The starting design was a nanobody set against CutA, a divalent-cation tolerance protein from Alphaproteobacteria.

Target sequence: MIHVSTTCPDLDSARMLACTALQARLAASANITPGIRSLFHWRGTIEEQEEVGLTLKTRAAHRQSLMELIEEEHPCDLPVIIWEEVGAGSDAEAWVSEETGGD

Starting nanobody: QVQLVETGGGLVQPGGSLRLSCAASGFEFEKYWMGWARQVPGKGLEWVSYIGLKGYALYQDSVKGRFTISRDNAKSTVYLQMNSLKPEDTAVYYCATITYTSSGTLGFASWGQGTQVTVSS

Predicted structure:
Amino acid sequence: MIHVSTTCPDLDSARMLACTALQARLAASANITPGIRSLFHWRGTIEEQEEVGLTLKTRAAHRQSLMELIEEEHPCDLPVIIWEEVGAGSDAEAWVSEETGGD
Amino acid sequence: QVQLVETGGGLVQPGGSLRLSCAASGFEFEKYWMGWARQVPGKGLEWVSYIGLKGYALYQDSVKGRFTISRDNAKSTVYLQMNSLKPEDTAVYYCATITYTSSGTLGFASWGQGTQVTVSS
């Protein structure tokens, strides 16, 4: 399975992306983490803001479609969206496969 | 006040097409996910399609490939193009604003009055 991750400016935007991904069966689950302190370079300064983390569990085959959903509907103009392959037990792999379309 | 007015319903033969429109007013339309639901006789209310702020579209399986949702933020209008219509598509179609629910699904917040679509020979 894979994790697809991004940060959102607030809880409402993270929840909308999460619920949309779940409704579309592009993800089996979503983890939402409030209270992220983000520091980053932007236009010659280091900016600081509070963000909300979003991590979605899905099958590798859905990576592109899930990243496109997040990129298109993300409230930020230049969202950072990352993915990683993760190992899981066979029951967890089967559950993710089943909830994201089977086969 | 939130106002959603659906138009474009009517009687059509199987295999035909209709285009529904939803004129929105009284709120910041561009800040809301929008969608269509339908009241099918004997089945209750079911979602049909959702559209995001920037045009990401989601469809119920039974309408995928036949229906297309779109929005025009400049006109505060949502559309539903319905092709290859079937008798089971007969319903009252409602335009709605979309939100997330406490159960982690998408749901409907505000509704229009609906427009009747009847698919019959």

The binder's CDR2 loop gathered around the target's Glu73, holding it through backbone hydrogen bonds. Trp33 in CDR1 and Tyr100 and Leu106 in CDR3 covered the target helix bearing Met16, Cys19, Thr20 and Gln23. Numbering runs sequentially along each chain, without an antibody scheme.

All structures here were modeled, so every effect on binding is a prediction rather than a measurement. Each variant was built from the incumbent, the best design so far, and compared with it. Replacements always refer to the binder.

## Variant 1: K54R and Y100W

Lys54 contacted the target's Glu72, Glu73 and His74, while Tyr100 hydrogen-bonded to its Asp12 and lay against Asp12, Arg15, Met16 and Cys19. Incorporating K54R and Y100W was predicted to leave affinity about the same, and neither was kept. Arginine reproduced lysine's contacts, and tryptophan lost only the packing on Asp12.

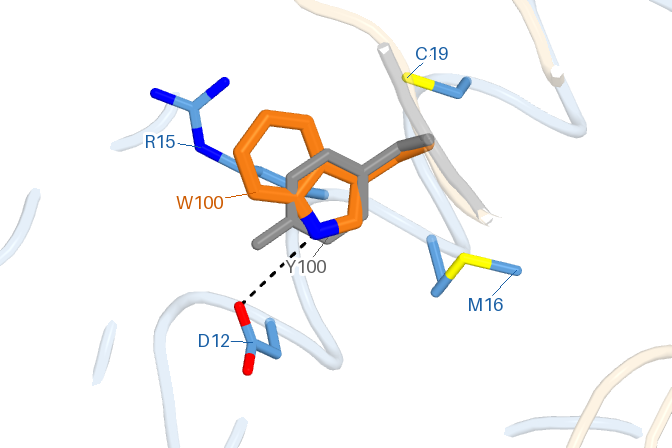
Y100W beside the target's Asp12, Arg15, Met16 and Cys19, with the old side chain gray, the new one orange and target residues blue. In every panel, a dashed line is a polar contact in that particular model; only those that persist from model to model count as bonds in the text.

## Variant 2: W33Y and K54R

Trp33 rested on the target's Met16, Thr20 and Glu73, and Lys54 sat by Glu72 through His74. The modeled interface after W33Y and K54R was plausibly more stable, making this the incumbent. Tyr33 gave up Glu73, Arg54 added a salt bridge to the target's Asp77, and the binder's Leu106 reached Thr20. A slimmer ring or the new charge pair may have helped, but neither was isolated.

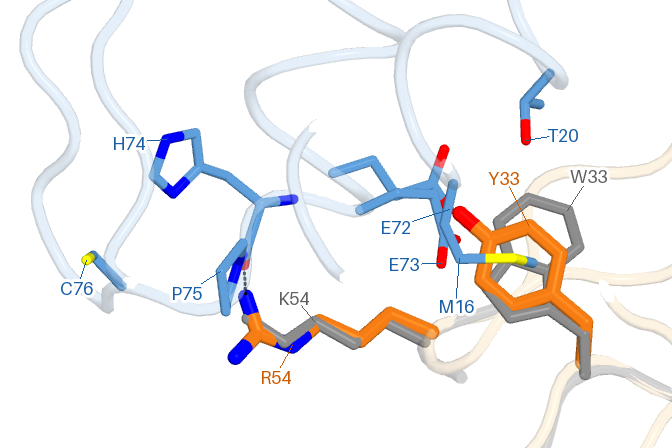
W33Y and K54R with the target's Met16, Thr20 and Glu72 through Cys76.

## Variant 3: Y100W and L106S

Tyr100 spanned the target's Asp12 to Cys19, and Leu106 covered Cys19, Thr20 and Gln23. Together, Y100W and L106S were predicted to be strongly affinity-reducing. No reliable binding pose emerged. Tryptophan had been tolerated earlier, so suspicion fell on the polar serine, though it was never tried alone.

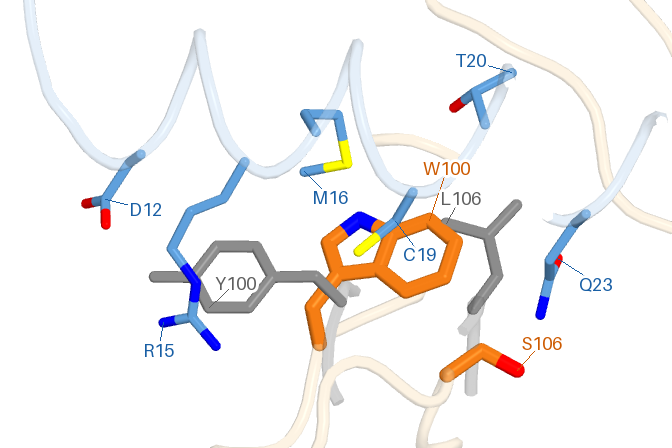
Y100W and L106S near the target's Arg15, Met16, Cys19 and Gln23.

## Variant 4: G52A and L53P

Gly52 grazed the target's Glu73, and Leu53's backbone hydrogen-bonded to it. When G52A and L53P entered the incumbent, predicted binding was greatly weakened. The complex had no dependable pose. Proline lacks a backbone NH, which could have disrupted the hold on Glu73.

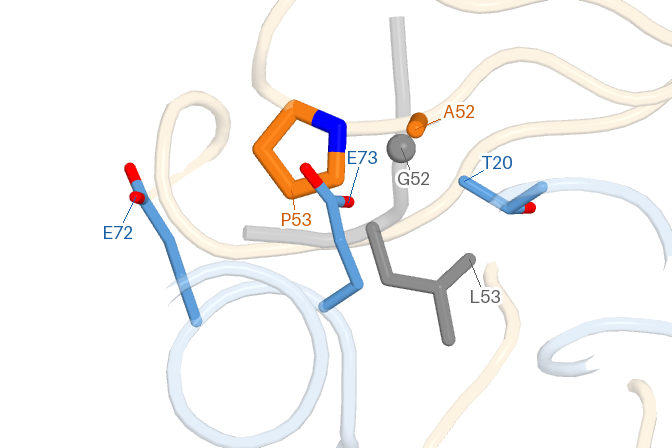
G52A and L53P with the target's Thr20, Glu72 and Glu73.

## Variant 5: Y56F

Tyr56 nestled against the target's Thr20, Leu69 and Glu73, also bonding to Glu73 through its backbone. Benchmarked against the incumbent, Y56F ranked about equally for predicted binding and was set aside. Phenylalanine kept those contacts and added Ala24, suggesting that the hydroxyl was dispensable.

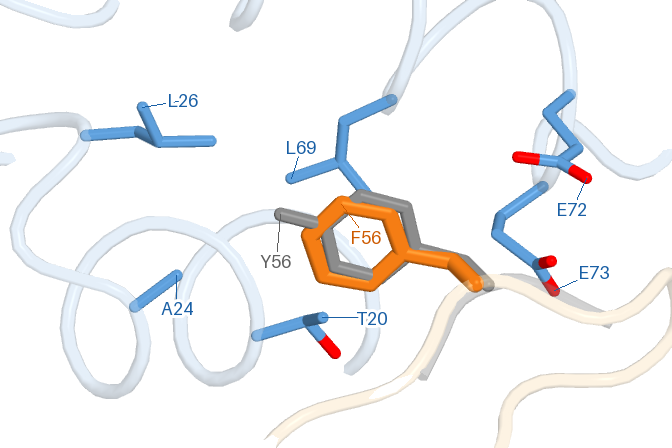
Y56F among the target's Thr20, Ala24, Leu26, Leu69 and Glu73.

## Variant 6: T101S

Thr101 only brushed the target's Arg15. Incorporating T101S was not expected to alter affinity appreciably, and the incumbent stayed. Serine was just as peripheral, so the missing methyl apparently mattered little in this design.

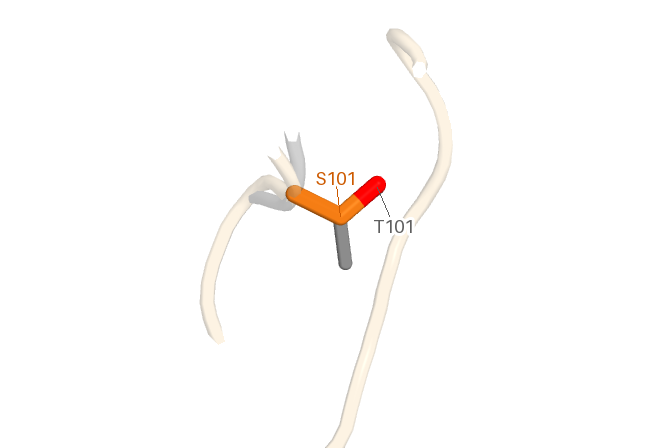
T101S, with no target residue near enough to draw.

## Variant 7: L58V and Y100V

Leu58 lay on the target's Gln23 and Ala24, and Tyr100 reached along the helix to Asp12. The modeled interface after L58V and Y100V was plausibly less stable. Val58 lost Ala24 and Val100 lost Asp12, while neighboring contacts reshuffled. Both shorter side chains probably covered less surface, though their effects could not be separated.

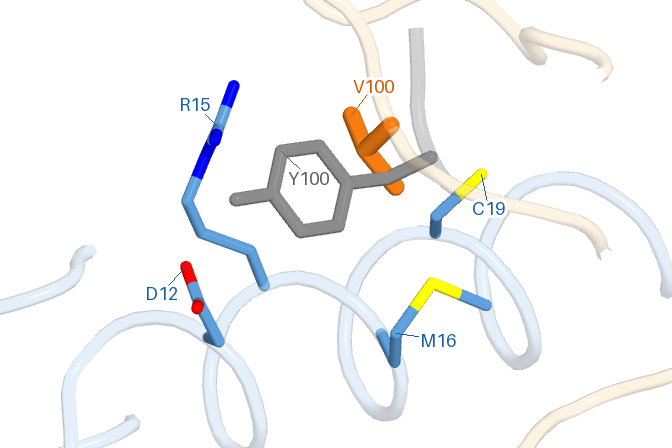
Y100V facing the target's Asp12, Arg15, Met16 and Cys19.

## Variant 8: T99S and Y100P

Thr99 skimmed the target's Met16, next to Tyr100 and its hydrogen bond with Asp12. The prediction for T99S with Y100P was affinity-reducing. Ser99 made no consistent contact, and Pro100 retained Arg15, Met16 and Cys19 but missed Asp12. Shorter reach or a stiffened loop might explain the decline.

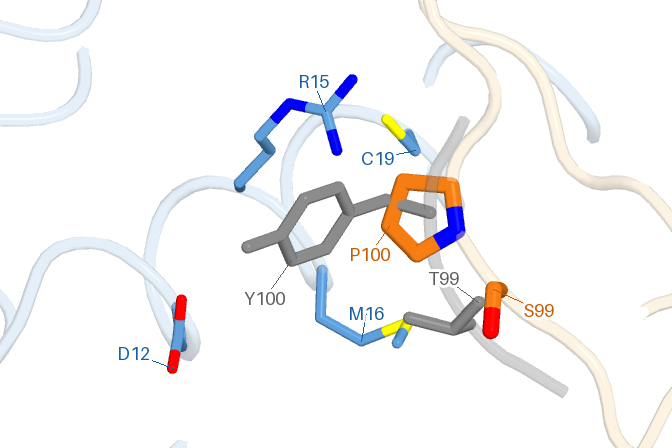
T99S and Y100P near the target's Asp12, Arg15, Met16 and Cys19.

## Variant 9: G52A

Gly52 made only glancing contact with the target's Glu73. When G52A was introduced alone, predicted binding improved, and this became the incumbent. Ala52 packed against Glu73, although the binder's Leu106 lost some contacts. The methyl probably filled a small gap or steadied the loop, which also pointed to proline as the problem in variant 4.

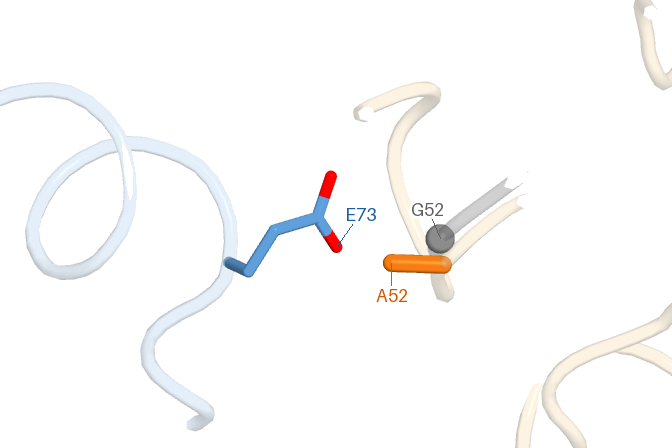
G52A next to the target's Glu73.

## Variant 10: Y56A

Tyr56 leaned on the target's Thr20, Leu69 and Glu73. Against the incumbent, Y56A ranked far lower for predicted binding. The model found no convincing pose. Since phenylalanine had served equally well, the ring's bulk seemed to be what this patch needed.

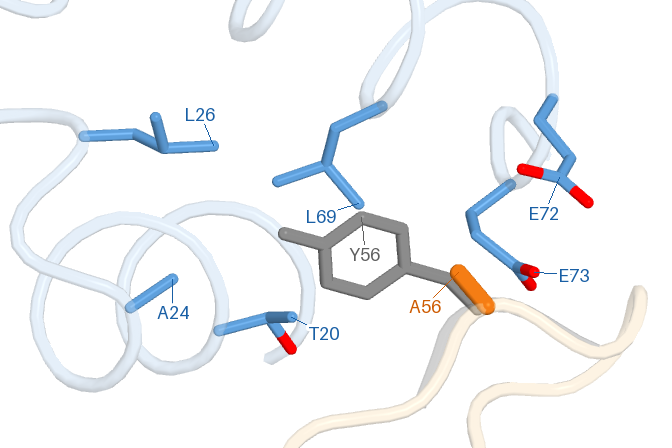
Y56A laid onto the earlier design's pose, near the target's Thr20, Leu69 and Glu73.

## Variant 11: A52F and Y100S

Ala52 abutted the target's Glu73, while Tyr100 now hydrogen-bonded to Asp12 and Arg15 and covered Met16 and Cys19. Incorporating A52F and Y100S was predicted to reduce affinity sharply. No pose could be trusted. Crowding at 52, lost packing at 100, or both could have been responsible.

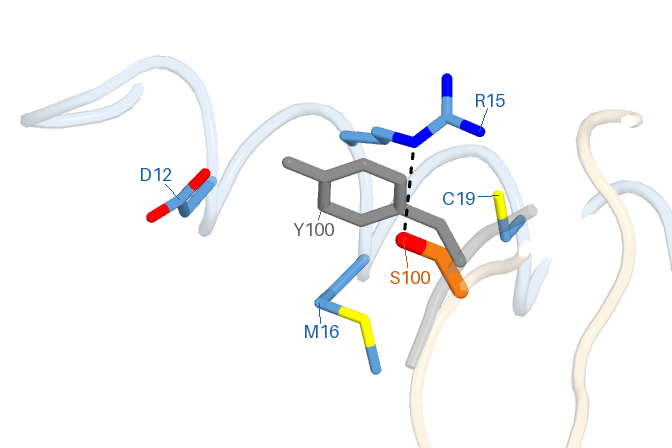
Y100S opposite the target's Asp12, Arg15, Met16 and Cys19.

## Variant 12: Y33V

Tyr33 sat on the target's Met16 and Thr20 and hydrogen-bonded to Thr20. The modeled interface after Y33V was plausibly far less stable. The binder's placement became uncertain. Tryptophan and tyrosine had both supported a pose, so valine was probably too short to reach the helix.

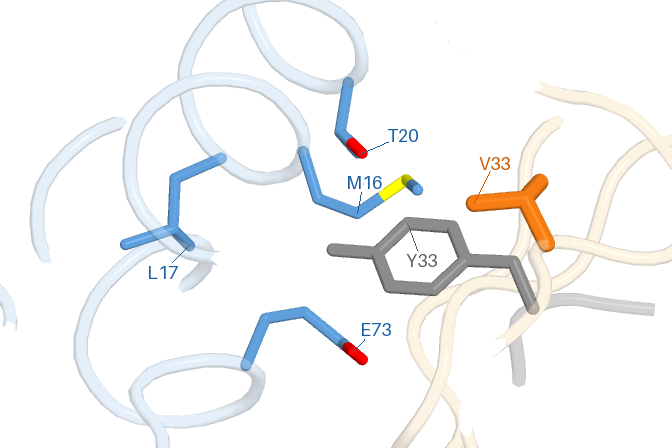
Y33V with the target's Met16, Leu17, Thr20 and Glu73.

## Variant 13: A52L and Y56F

Ala52 touched the target's Glu73, and Tyr56 met Thr20, Leu69 and Glu73. A52L with Y56F was predicted to be strongly affinity-reducing. Leu52 reached Thr20 and Phe56 gained Glu72, but the binder's Tyr33 stopped packing on Thr20. With Y56F neutral earlier, the likelier cause was leucine crowding a space suited to alanine.

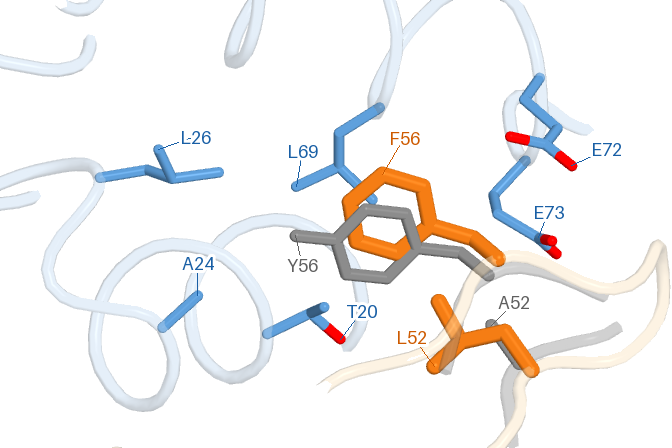
A52L and Y56F near the target's Thr20, Leu69, Glu72 and Glu73.

## Variant 14: L106V

Leu106 lay across the target's Met16, Cys19 and Gln23. When L106V was introduced, predicted binding improved, giving a new incumbent. Val106 scarcely reached Gln23, but the binder's Tyr100 shifted. It gave up Asp12 and its packing on Arg15, gaining packing and a hydrogen bond with Thr20 and a backbone bond to Arg15. The smaller residue may have let CDR3 settle differently.

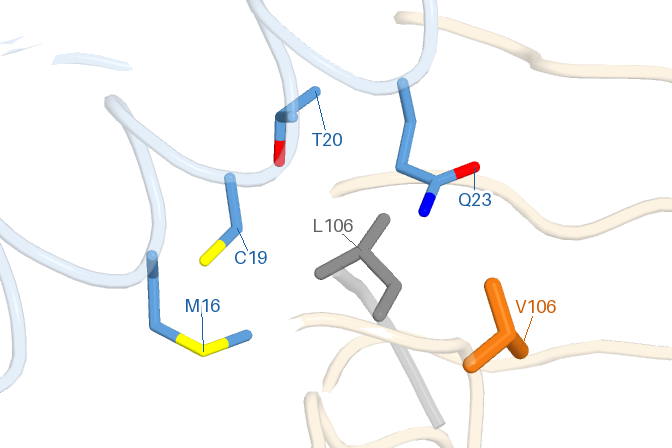
L106V beside the target's Met16, Cys19, Thr20 and Gln23.

## Variant 15: T101S

Thr101 now made a backbone hydrogen bond to the target's Arg15. Benchmarked against this incumbent, T101S ranked far lower for predicted binding. Serine kept the bond, so contacts did not explain the drop. Perhaps threonine's branching supported the rearranged loop in a way that variant 6 had not required.

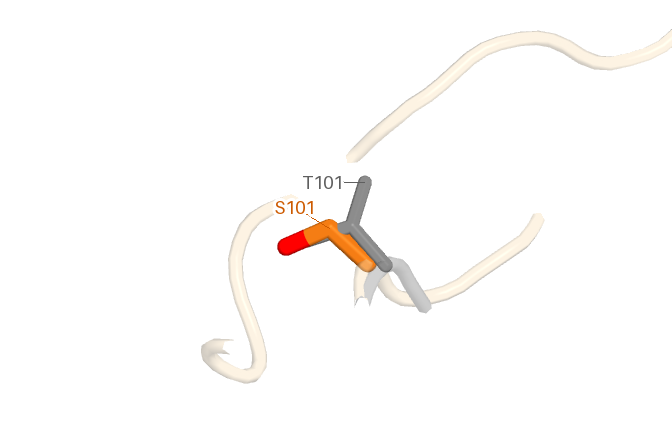
T101S, shown without target residues because none lay close enough.

## Variant 16: G104L

Gly104 hydrogen-bonded through its backbone to the target's Gln23. Incorporating G104L was expected to cut affinity severely. No credible pose remained. The loop may have needed glycine's flexibility, or simply lacked room for leucine.

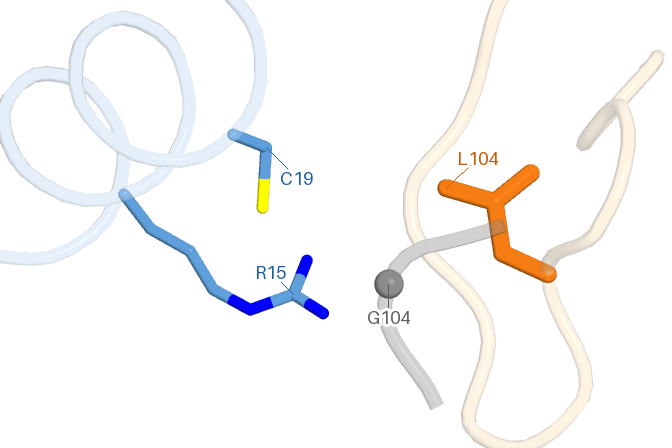
G104L laid onto the earlier design's pose, near the target's Arg15 and Cys19.

## Variant 17: L53P

Leu53 held the target's Glu73 through a backbone hydrogen bond. The modeled interface after L53P was plausibly much less stable. Pro53 hardly met Glu73, and the binder's Tyr33 and Tyr100 both lost hydrogen bonds to Thr20. Removing one backbone donor apparently unsettled the wider interface.

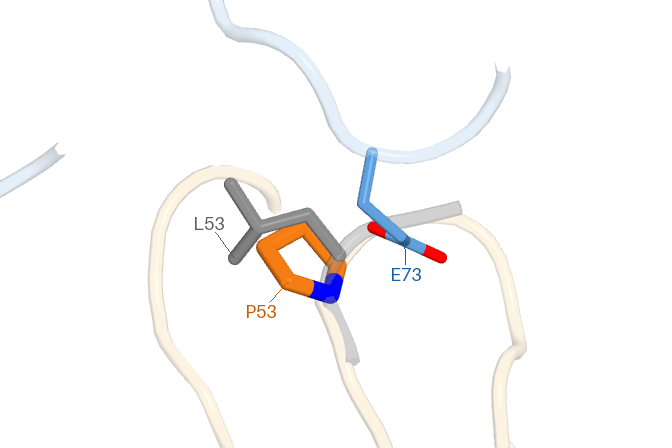
L53P beside the target's Glu73.

## Variant 18: Y56F and S102E

Tyr56 contacted the target's Thr20, Ala24, Leu69 and Glu73, while Ser102 lay at the fringe of Arg15. The prediction for Y56F with S102E was affinity-enhancing, and both were kept. Phe56 added Leu26, whereas Glu102 still only grazed Arg15. Better nonpolar packing or loose charge attraction could have contributed, but Y56F had been neutral earlier and neither was isolated here.

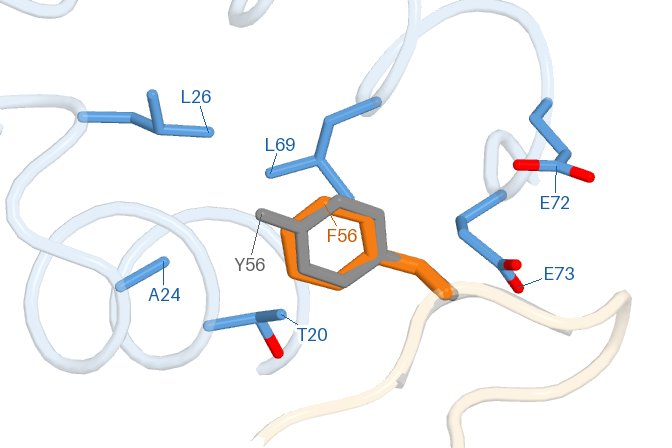
Y56F against the target's Thr20, Ala24, Leu26, Leu69 and Glu73.

## What the target favored

Variant 18 was the best overall, carrying W33Y, G52A, K54R, Y56F, S102E and L106V. Its predicted binding ranked far above the start's, with a confidently modeled interface.

Final nanobody: QVQLVETGGGLVQPGGSLRLSCAASGFEFEKYYMGWARQVPGKGLEWVSYIALRGFALYQDSVKGRFTISRDNAKSTVYLQMNSLKPEDTAVYYCATITYTESGTVGFASWGQGTQVTVSS

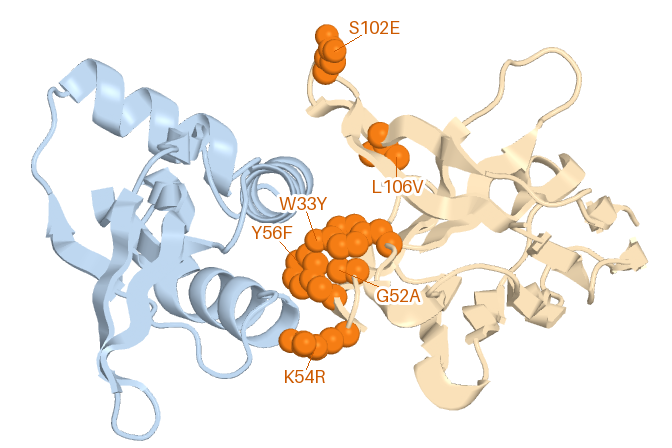
The final complex, with the target pale blue, the binder pale orange and changed side chains as orange spheres.

The predictions favored a CDR2 whose backbone at positions 53 through 56 hydrogen-bonded to the target's Glu73, with a snug alanine at 52. They favored an aromatic ring at 56 for the largely nonpolar patch around Ala24, Leu26 and Leu69, and tyrosines at 33 and 100 to cover Met16 and bond with Thr20. Leu58 supplied packing on Gln23 and Ala24. CDR3 did best with threonine at 101 and glycine at 104, whose backbones held Arg15 and Gln23, and a compact valine at 106. Arg54 and Glu102 were compatible, though their individual benefits remained unresolved.

The models argued against proline at 53, small side chains at 33 or 56, leucine at 104, and serine at 101 once CDR3 had shifted. Bulk at 52, small residues at 100 and serine at 106 also looked unfavorable, though these were tested only alongside other replacements.